Side-chain swaps in a minibinder against a DUF7723 protein

The starting design is a 71-residue minibinder set against a DUF7723 domain-containing protein from Fibrobacteraceae. Every structure and binding outcome described here is computed rather than measured.

Target sequence: MSEQQLNEIADKADMIIANYSFTVTDNGDVKILYLSNPEQACVLNKDGDMIKSSMCDAQLALVQAYYLKNKDLIGND

Starting binder: KMSLRELLRILAGEPIRYSEKVVKKILEIAKELLGITDEEIRKFEEAFRNNPEKFGSVLIEFLIAKLNAAQ

Modelled complex:
């Protein structure tokens, strides 16, 4: 992934915490990308359950916790 | 309805950069919870535009000051 592509993802993210970008899609799914190593990514549903992931279990648990803490601020309705 | 305690818990964590859409939602919540003025909202929006990563810290300092004054 190019530096330009990463900058665009970061600019459009709903939230960035600890270099993890979170982007909520129209259907409520959450695309999460680790900006320090973009091979590490996941998709959660609106409730925070993993749909798919290339993160290790510890990273996945961490980003799920970040999302659930913030879902009322960043999530759709 | 989000409580003030819940908002403070979220903002006190790791530094977070929110999108403009999310910042506007946070400021509407703060207006409802604390009755912050439209002038204060404009100042927080300007702070976000100037340095988005400082938005959370600026807002949390204000919220803490409001809570201390309420005692």
């Amino acid at each position: 992934m190019s530096e330009q592509q990463l900058n665009e993802i970061a600019d459009k993210a709903d939230m960035i915490i600890a270099n993890y970008s979170f982007t909520v899609t129209d259907n409520g799914d959450v695309k999460i990308l680790y900006l320090s190593n973009p091979e590490q990514a996941c998709v959660l549903n609106k409730d925070g359950d993993m749909i798919k992931s290339s993160m290790c279990d510890a990273q996945l648990a961490l980003v799920q916790a970040y999302y659930l803490k913030n879902k009322d601020l960043i999530g759709n309705d | 309805k989000m409580s003030l305690r819940e908002l403070l818990r979220i903002l006190a964590g790791e530094p977070i950069r929110y999108s403009e859409k999310v910042v506007k939602k946070i400021l509407e919540i703060a207006k409802e919870l604390l009755g912050i003025t439209d002038e204060e909202i404009r100042k927080f929006e300007e702070a976000f535009r100037n340095n988005p990563e400082k938005f959370g810290s600026v807002l949390i300092e204000f919220l803490i000051a409001k809570l201390n004054a309420a005692q």

The binder's short strand runs along a target strand, with backbone hydrogen bonds from binder Arg17 to target Ile16 and from binder Ser19 to target Asp14. Binder Ile16 rests on target Met15 and Ile17, while binder Tyr18 lies against target Met15 and Ile74 and hydrogen-bonds to target Asn70. On a target helix, Leu73 is surrounded by binder Met2, Ile10, Val22, Lys25 and Ile26. Each trial swaps binder residues in the current lead, the best design so far, and is compared with it.

Trial 1. What do Glu6Asp and Arg9Asp do to the starting design?

Result: The pair is predicted to strengthen binding and is carried forward. In the binder's first helix, Glu6 sits near target Asp72 and Arg9 against target Lys69, each facing a like charge. Asp6 has no lasting contact, and Asp9 only grazes Lys69, giving up a backbone hydrogen bond. Relief of repulsion probably outweighs that loss.

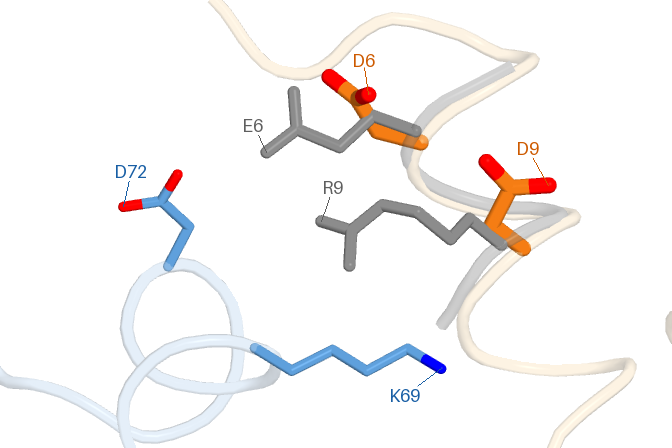
Arg9Asp and Glu6Asp, with old side chains in gray, new ones in orange, and target Lys69 and Asp72 in blue. Dashes in these pictures mark polar contacts in a single prediction; only those that persist from model to model count as bonds in the text.

Trial 2. How do Met2Val, Ser19Val and Lys25Asn fare?

Result: They are predicted to weaken binding greatly, leaving no reliable placement of the binder. In the current lead, Met2 and Lys25 touch target Leu73, Lys25 forms a salt bridge with target Asp77, and Ser19 meets target Asp14. A short, neutral asparagine cannot keep that bridge, but any of the swaps could be responsible.

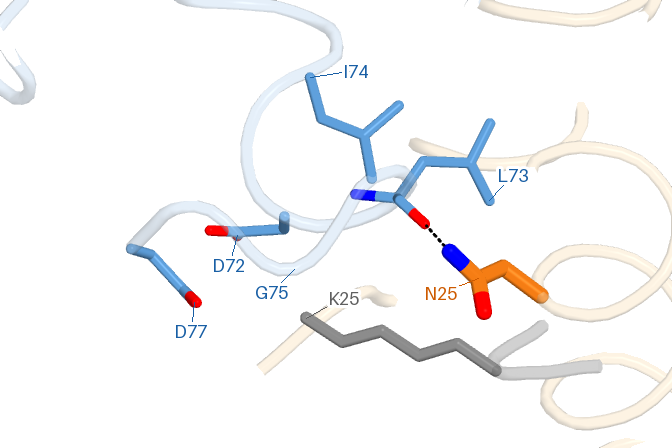
Lys25Asn beside target Asp72, Leu73 and Asp77.

Trial 3. What follows from Arg17Asp, Tyr18Asn, Lys21Met and Ile26Arg?

Result: Predicted binding is far weaker, and the arrangement of the complex becomes uncertain. The swaps remove the strand's aromatic ring, end Lys21's salt bridge with target Asp14, and put a charge where Ile26 meets the nonpolar target Leu73. Their effects cannot be separated.

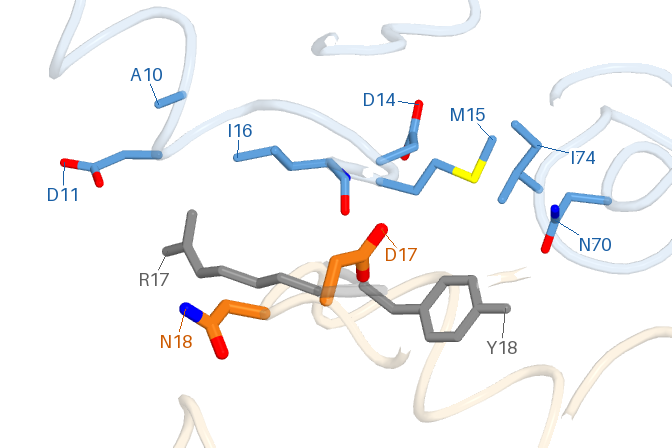
Arg17Asp and Tyr18Asn, overlaid on the earlier design's pose, near target Asp14, Met15, Ile16 and Asn70.

Trial 4. What does Ile10Ala do?

Result: This swap is predicted to weaken binding sharply. Ile10 extends from the first helix onto target Lys69 and Leu73, which alanine scarcely reaches. Binder Leu7 gains contact with Leu73, while binder Val22 loses target Asp14. In this design, the lost nonpolar packing apparently goes uncompensated.

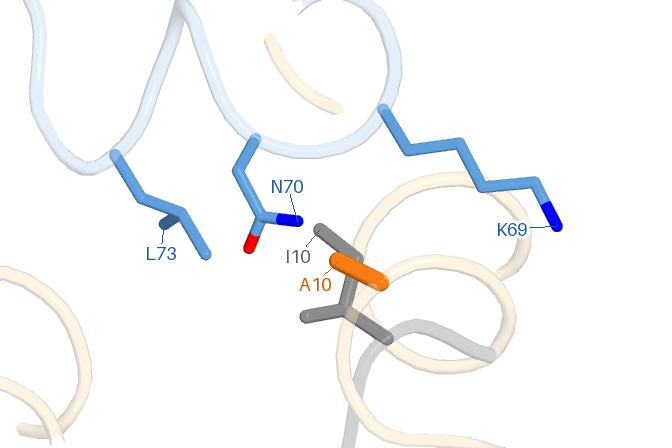
Ile10Ala with target Lys69, Asn70 and Leu73.

Trial 5. What happens with Met2Arg, Ile16Val, Tyr18Phe and Lys25Arg?

Result: Much weaker binding is predicted, with no dependable model of the complex. Phenylalanine lacks the hydroxyl that Tyr18 can offer target Asn70, valine gives target Met15 and Ile17 less surface, and both arginines replace neighbours of target Leu73. Any of these might contribute.

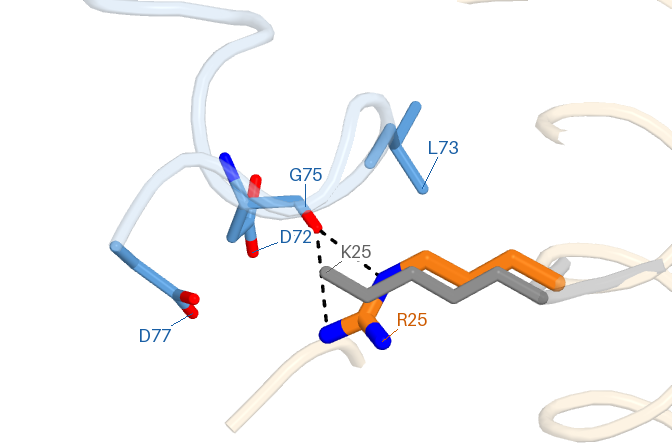
Lys25Arg near target Asp72, Leu73, Gly75 and Asp77.

Trial 6. How does the current lead respond to Ile26Ala?

Result: Binding is predicted to weaken greatly, and the binder can no longer be placed with confidence. Ile26, in the second helix, rests against target Leu73, so this design seems to depend on that hydrophobic support.

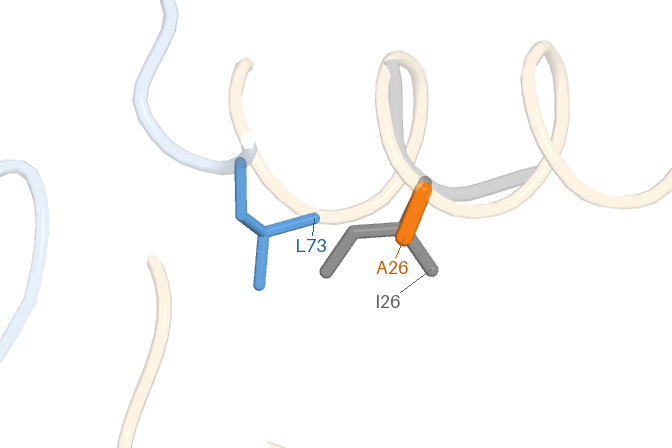
Ile26Ala opposite target Leu73.

Trial 7. What is the effect of Pro15Asn?

Result: It is predicted to weaken binding. Both residues only brush target Ile16 and Ile17 from the loop before the binder's strand, and binder Glu14 even gains contact with target Tyr66. The contacts do not explain the decline.

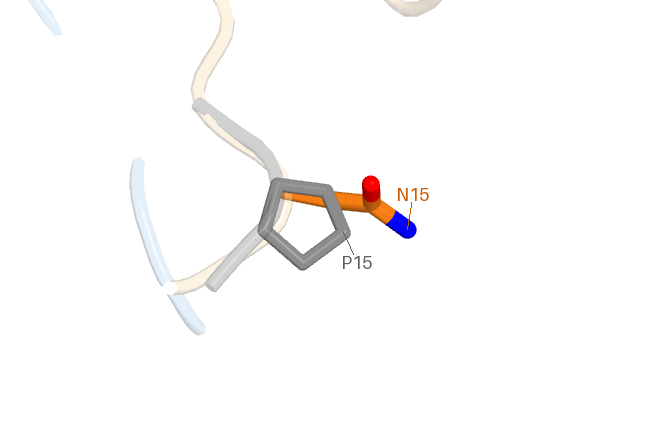
Pro15Asn, with no target residue close enough to draw.

Trial 8. What comes of combining Ile10Ala, Glu14Pro and Arg17Val?

Result: Together they are predicted to strengthen binding, and this becomes the current lead. Pro14 keeps the loop's contact with target Ile17. Val17 retains the backbone bond to target Ile16 but loses arginine's packing there and its hydrogen bond to target Ala10. Valine suits strands and proline stiffens loops, which may steady this segment. Ile10Ala again loosens contact with target Lys69 and Leu73, yet is tolerated in this company.

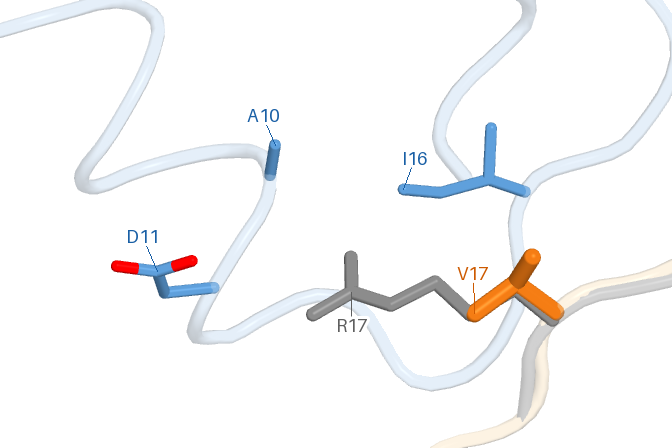
Arg17Val alongside target Ala10, Asp11 and Ile16.

Trial 9. How do Pro15Gln, Ile16Thr and Lys25Arg compare?

Result: The set is predicted to weaken binding. Gln15 stays peripheral, and Thr16 still touches target Met15 and Ile17, though with a more polar side chain. Arg25 gains a salt bridge with target Asp77 but shifts its packing from target Leu73 to Gly75, and binder Val22 also leaves Leu73. Poorer hydrophobic cover may outweigh the added polar bonds.

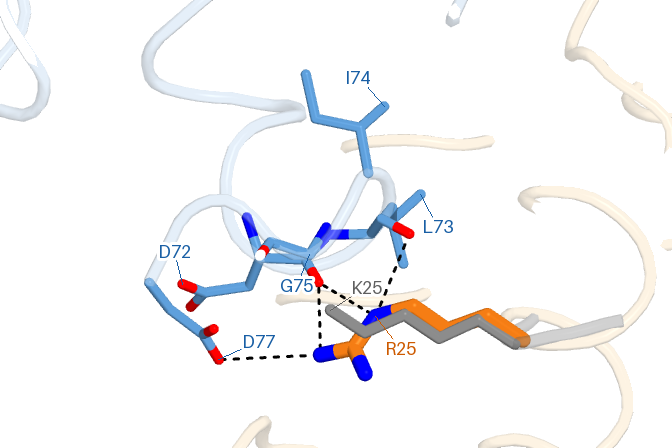
Lys25Arg among target Asp72, Leu73, Gly75 and Asp77.

Trial 10. What does Leu8Ile change?

Result: Stronger binding is predicted, so the swap joins the current lead. Neither side chain at this first-helix position makes sustained contact with the target. An effect within the binder is possible, but the contacts offer no explanation.

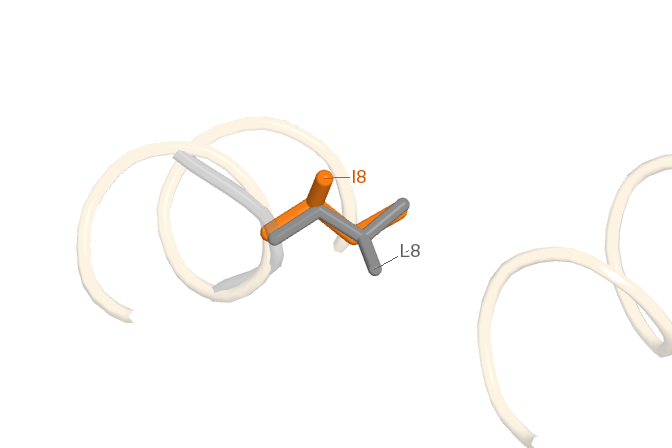
Leu8Ile, with no target residue near enough to appear.

Trial 11. What do Val17Arg, Lys25Arg and Ile26Ala do together?

Result: They are predicted to weaken binding severely. Arg17 regains its hydrogen bond to target Ala10, but Arg25 lacks lysine's bonds to target Gly75 and Asp77. Ala26 hardly reaches target Leu73, and binder Tyr18 loses target Ile74. The losses plausibly exceed the gains.

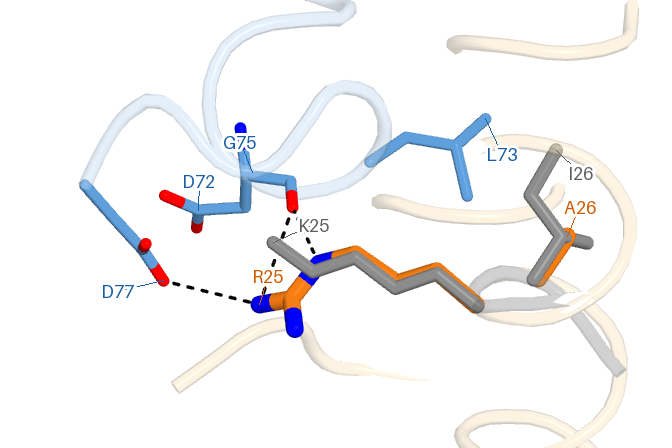
Lys25Arg and Ile26Ala with target Asp72, Leu73, Gly75 and Asp77.

Trial 12. What about just Val17Arg and Lys25Arg?

Result: Predicted binding weakens. Arg17 bonds to the backbone of target Ala10 and Ala13, and Arg25 keeps the bridge to target Asp77, but binder positions 22 and 25 both come off target Leu73. The drop is smaller than in trial 11, suggesting that Ile26Ala adds its own cost there.

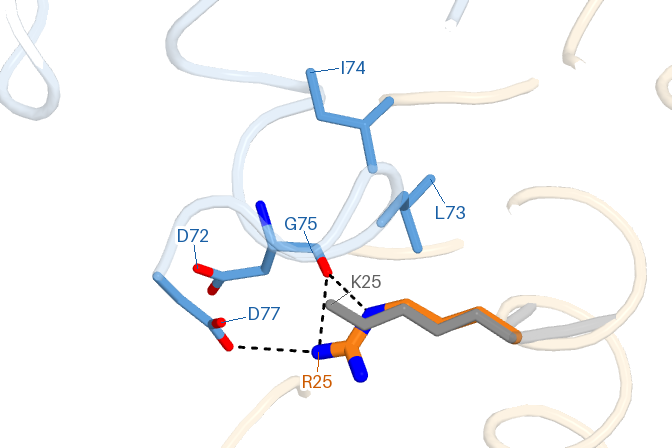
Lys25Arg facing target Asp72, Leu73, Gly75 and Asp77.

Trial 13. How does the design fare with Ile16Thr and Ile29Lys?

Result: The pair is predicted to weaken binding greatly. Thr16 stays on target Met15 and Ile17, while Lys29, in the second helix, loses isoleucine's faint touch on target Leu73. Such small contact changes hardly account for the drop, though placing polar groups in nonpolar surroundings might.

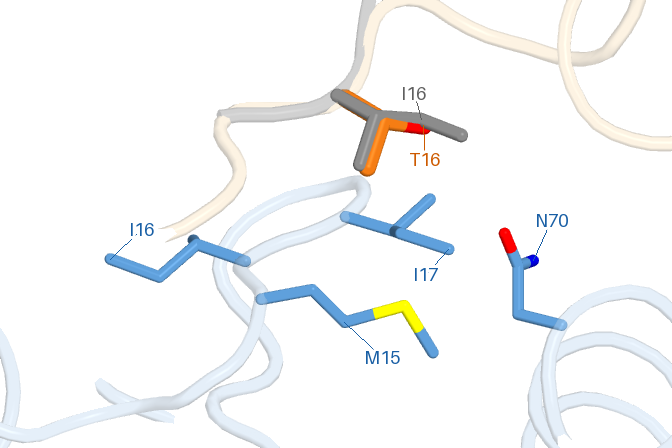
Ile16Thr near target Met15, Ile16, Ile17 and Asn70.

Trial 14. What follows from Gly13Met, Pro15Asn, Ile16Leu and Ile60His?

Result: These swaps are predicted to strengthen binding, and all enter the current lead. Where Gly13 has no lasting contact, Met13 reaches from the loop onto target Ile17, Tyr66 and Lys69. Binder Pro14 gains a backbone hydrogen bond with target Ala18. Leu16 keeps target Ile17 but loses target Met15, Asn15 remains marginal, and His60 is off the interface. The better-anchored loop is a likely cause, although no swap is isolated.

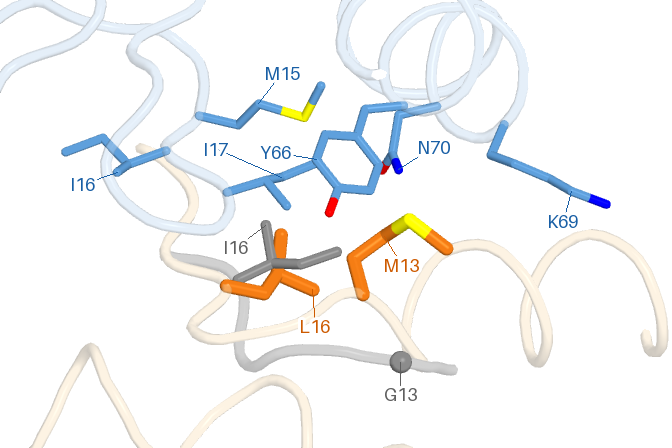
Ile16Leu and Gly13Met with target Met15, Ile17, Tyr66 and Lys69.

Trial 15. What does Ile26Trp do?

Result: Far weaker binding is predicted. Tryptophan still meets target Leu73, but binder Leu7 loses that residue and binder Lys25 loses its bond to the backbone of target Asp72. Despite new contacts elsewhere, the bulky ring probably disturbs the fit around Leu73.

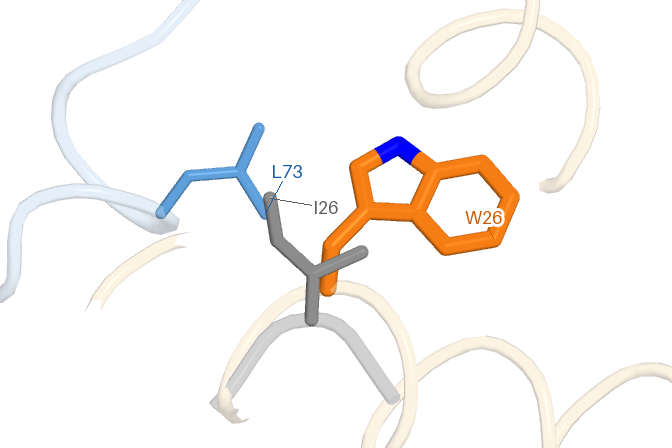
Ile26Trp beside target Leu73.

Trial 16. What happens when Ile26Ala comes with Gly56Ala?

Result: Predicted binding is about unchanged, and the current lead stays. Ala26 only skims target Leu73, while binder Tyr18 gains contact with it. Ala56, in the fourth helix, makes no steady target contact. Either Ala56 or the swaps adopted in trial 14 may cushion the loss of isoleucine.

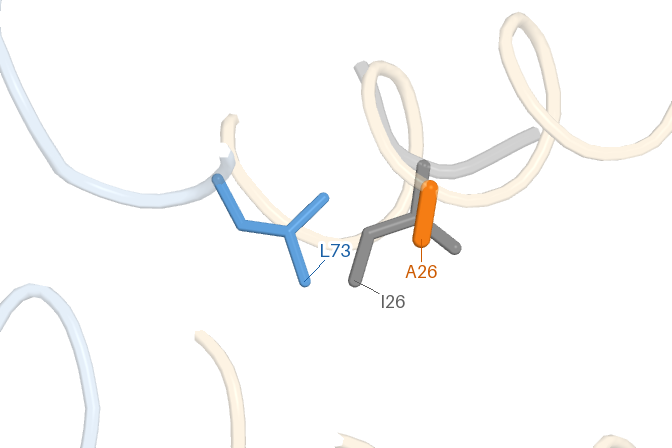
Ile26Ala next to target Leu73.

Trial 17. How do Asp9Asn, Val17Leu, Tyr18Arg and Ile29Arg fare?

Result: They are predicted to weaken binding sharply, and no trustworthy pose emerges. Charged arginines replace Tyr18, which meets target Met15 and Asn70, and Ile29, at the fringe of target Leu73. Charge may suit these sites poorly, but the other swaps could also matter.

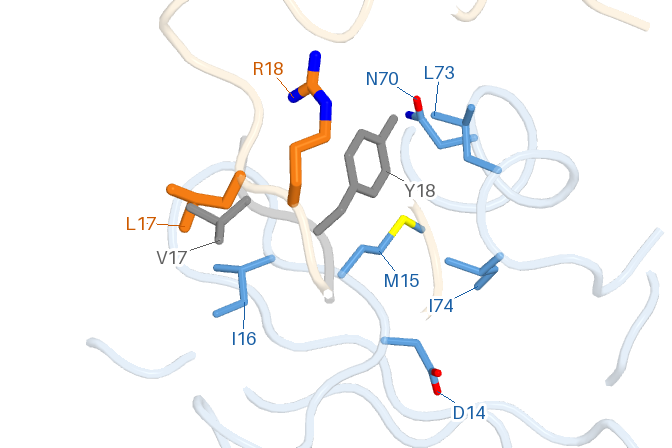
Tyr18Arg and Val17Leu near target Met15, Ile16, Asn70 and Leu73.

Trial 18. What comes of Ala10Ser, Pro14Thr, Tyr18Ile and Val22Glu?

Result: Binding is predicted to weaken greatly, with the binder's position left in doubt. Isoleucine cannot replace tyrosine's side-chain hydrogen bonding, and glutamate brings negative charge to where Val22 touches target Asp14, Leu73 and Ile74. Pro14's ring, which lies on target Ile17 and Tyr66, also goes. Each is a possible cause.

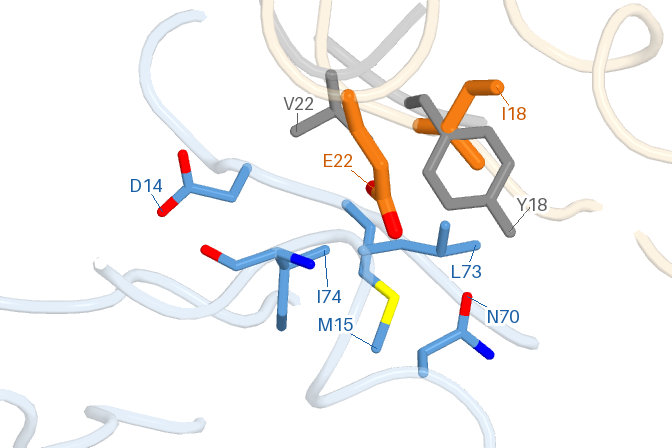
Val22Glu and Tyr18Ile, overlaid on the earlier design's pose, near target Asp14, Met15, Asn70 and Leu73.

The best design overall comes from trial 14. It carries Glu6Asp, Leu8Ile, Arg9Asp, Ile10Ala, Gly13Met, Glu14Pro, Pro15Asn, Ile16Leu, Arg17Val and Ile60His. Its interface is modelled with confidence, and it is predicted to bind far more strongly than the start.

Final binder: KMSLRDLIDALAMPNLVYSEKVVKKILEIAKELLGITDEEIRKFEEAFRNNPEKFGSVLHEFLIAKLNAAQ

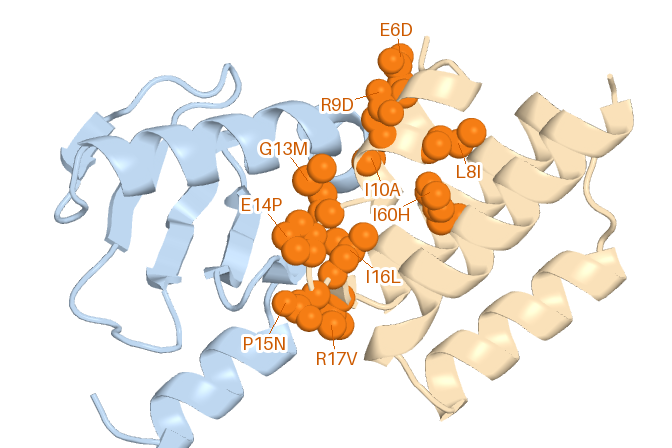
The final complex, with the target pale blue, the binder pale orange, and side chains that differ from the start as orange spheres.

The predictions favor a binder that pairs with the target's strand and surrounds target Leu73 with nonpolar surface. Binder Pro14, Val17 and Ser19 supply backbone bonds to target Ala18, Ile16 and Asp14, while hydrophobic binder Met13, Pro14 and Leu16 cover target Ile17. Binder Met2, Leu7, Val22, Lys25 and Ile26 enclose Leu73, with the lysine also reaching target Asp77. Tyrosine at binder position 18 offers both a ring for target Met15 and a hydroxyl for target Asn70, although positions 18 and 25 are only ever changed alongside others.

The predictions argue against like charges near target Lys69 and Asp72, polar or charged side chains at binder positions 16, 22, 26 and 29, and arginine at 25, all on evidence from combined swaps. Binder position 26 is safest with a medium-sized hydrophobic residue: tryptophan fares poorly, and alanine is tolerated in only one of the settings tried.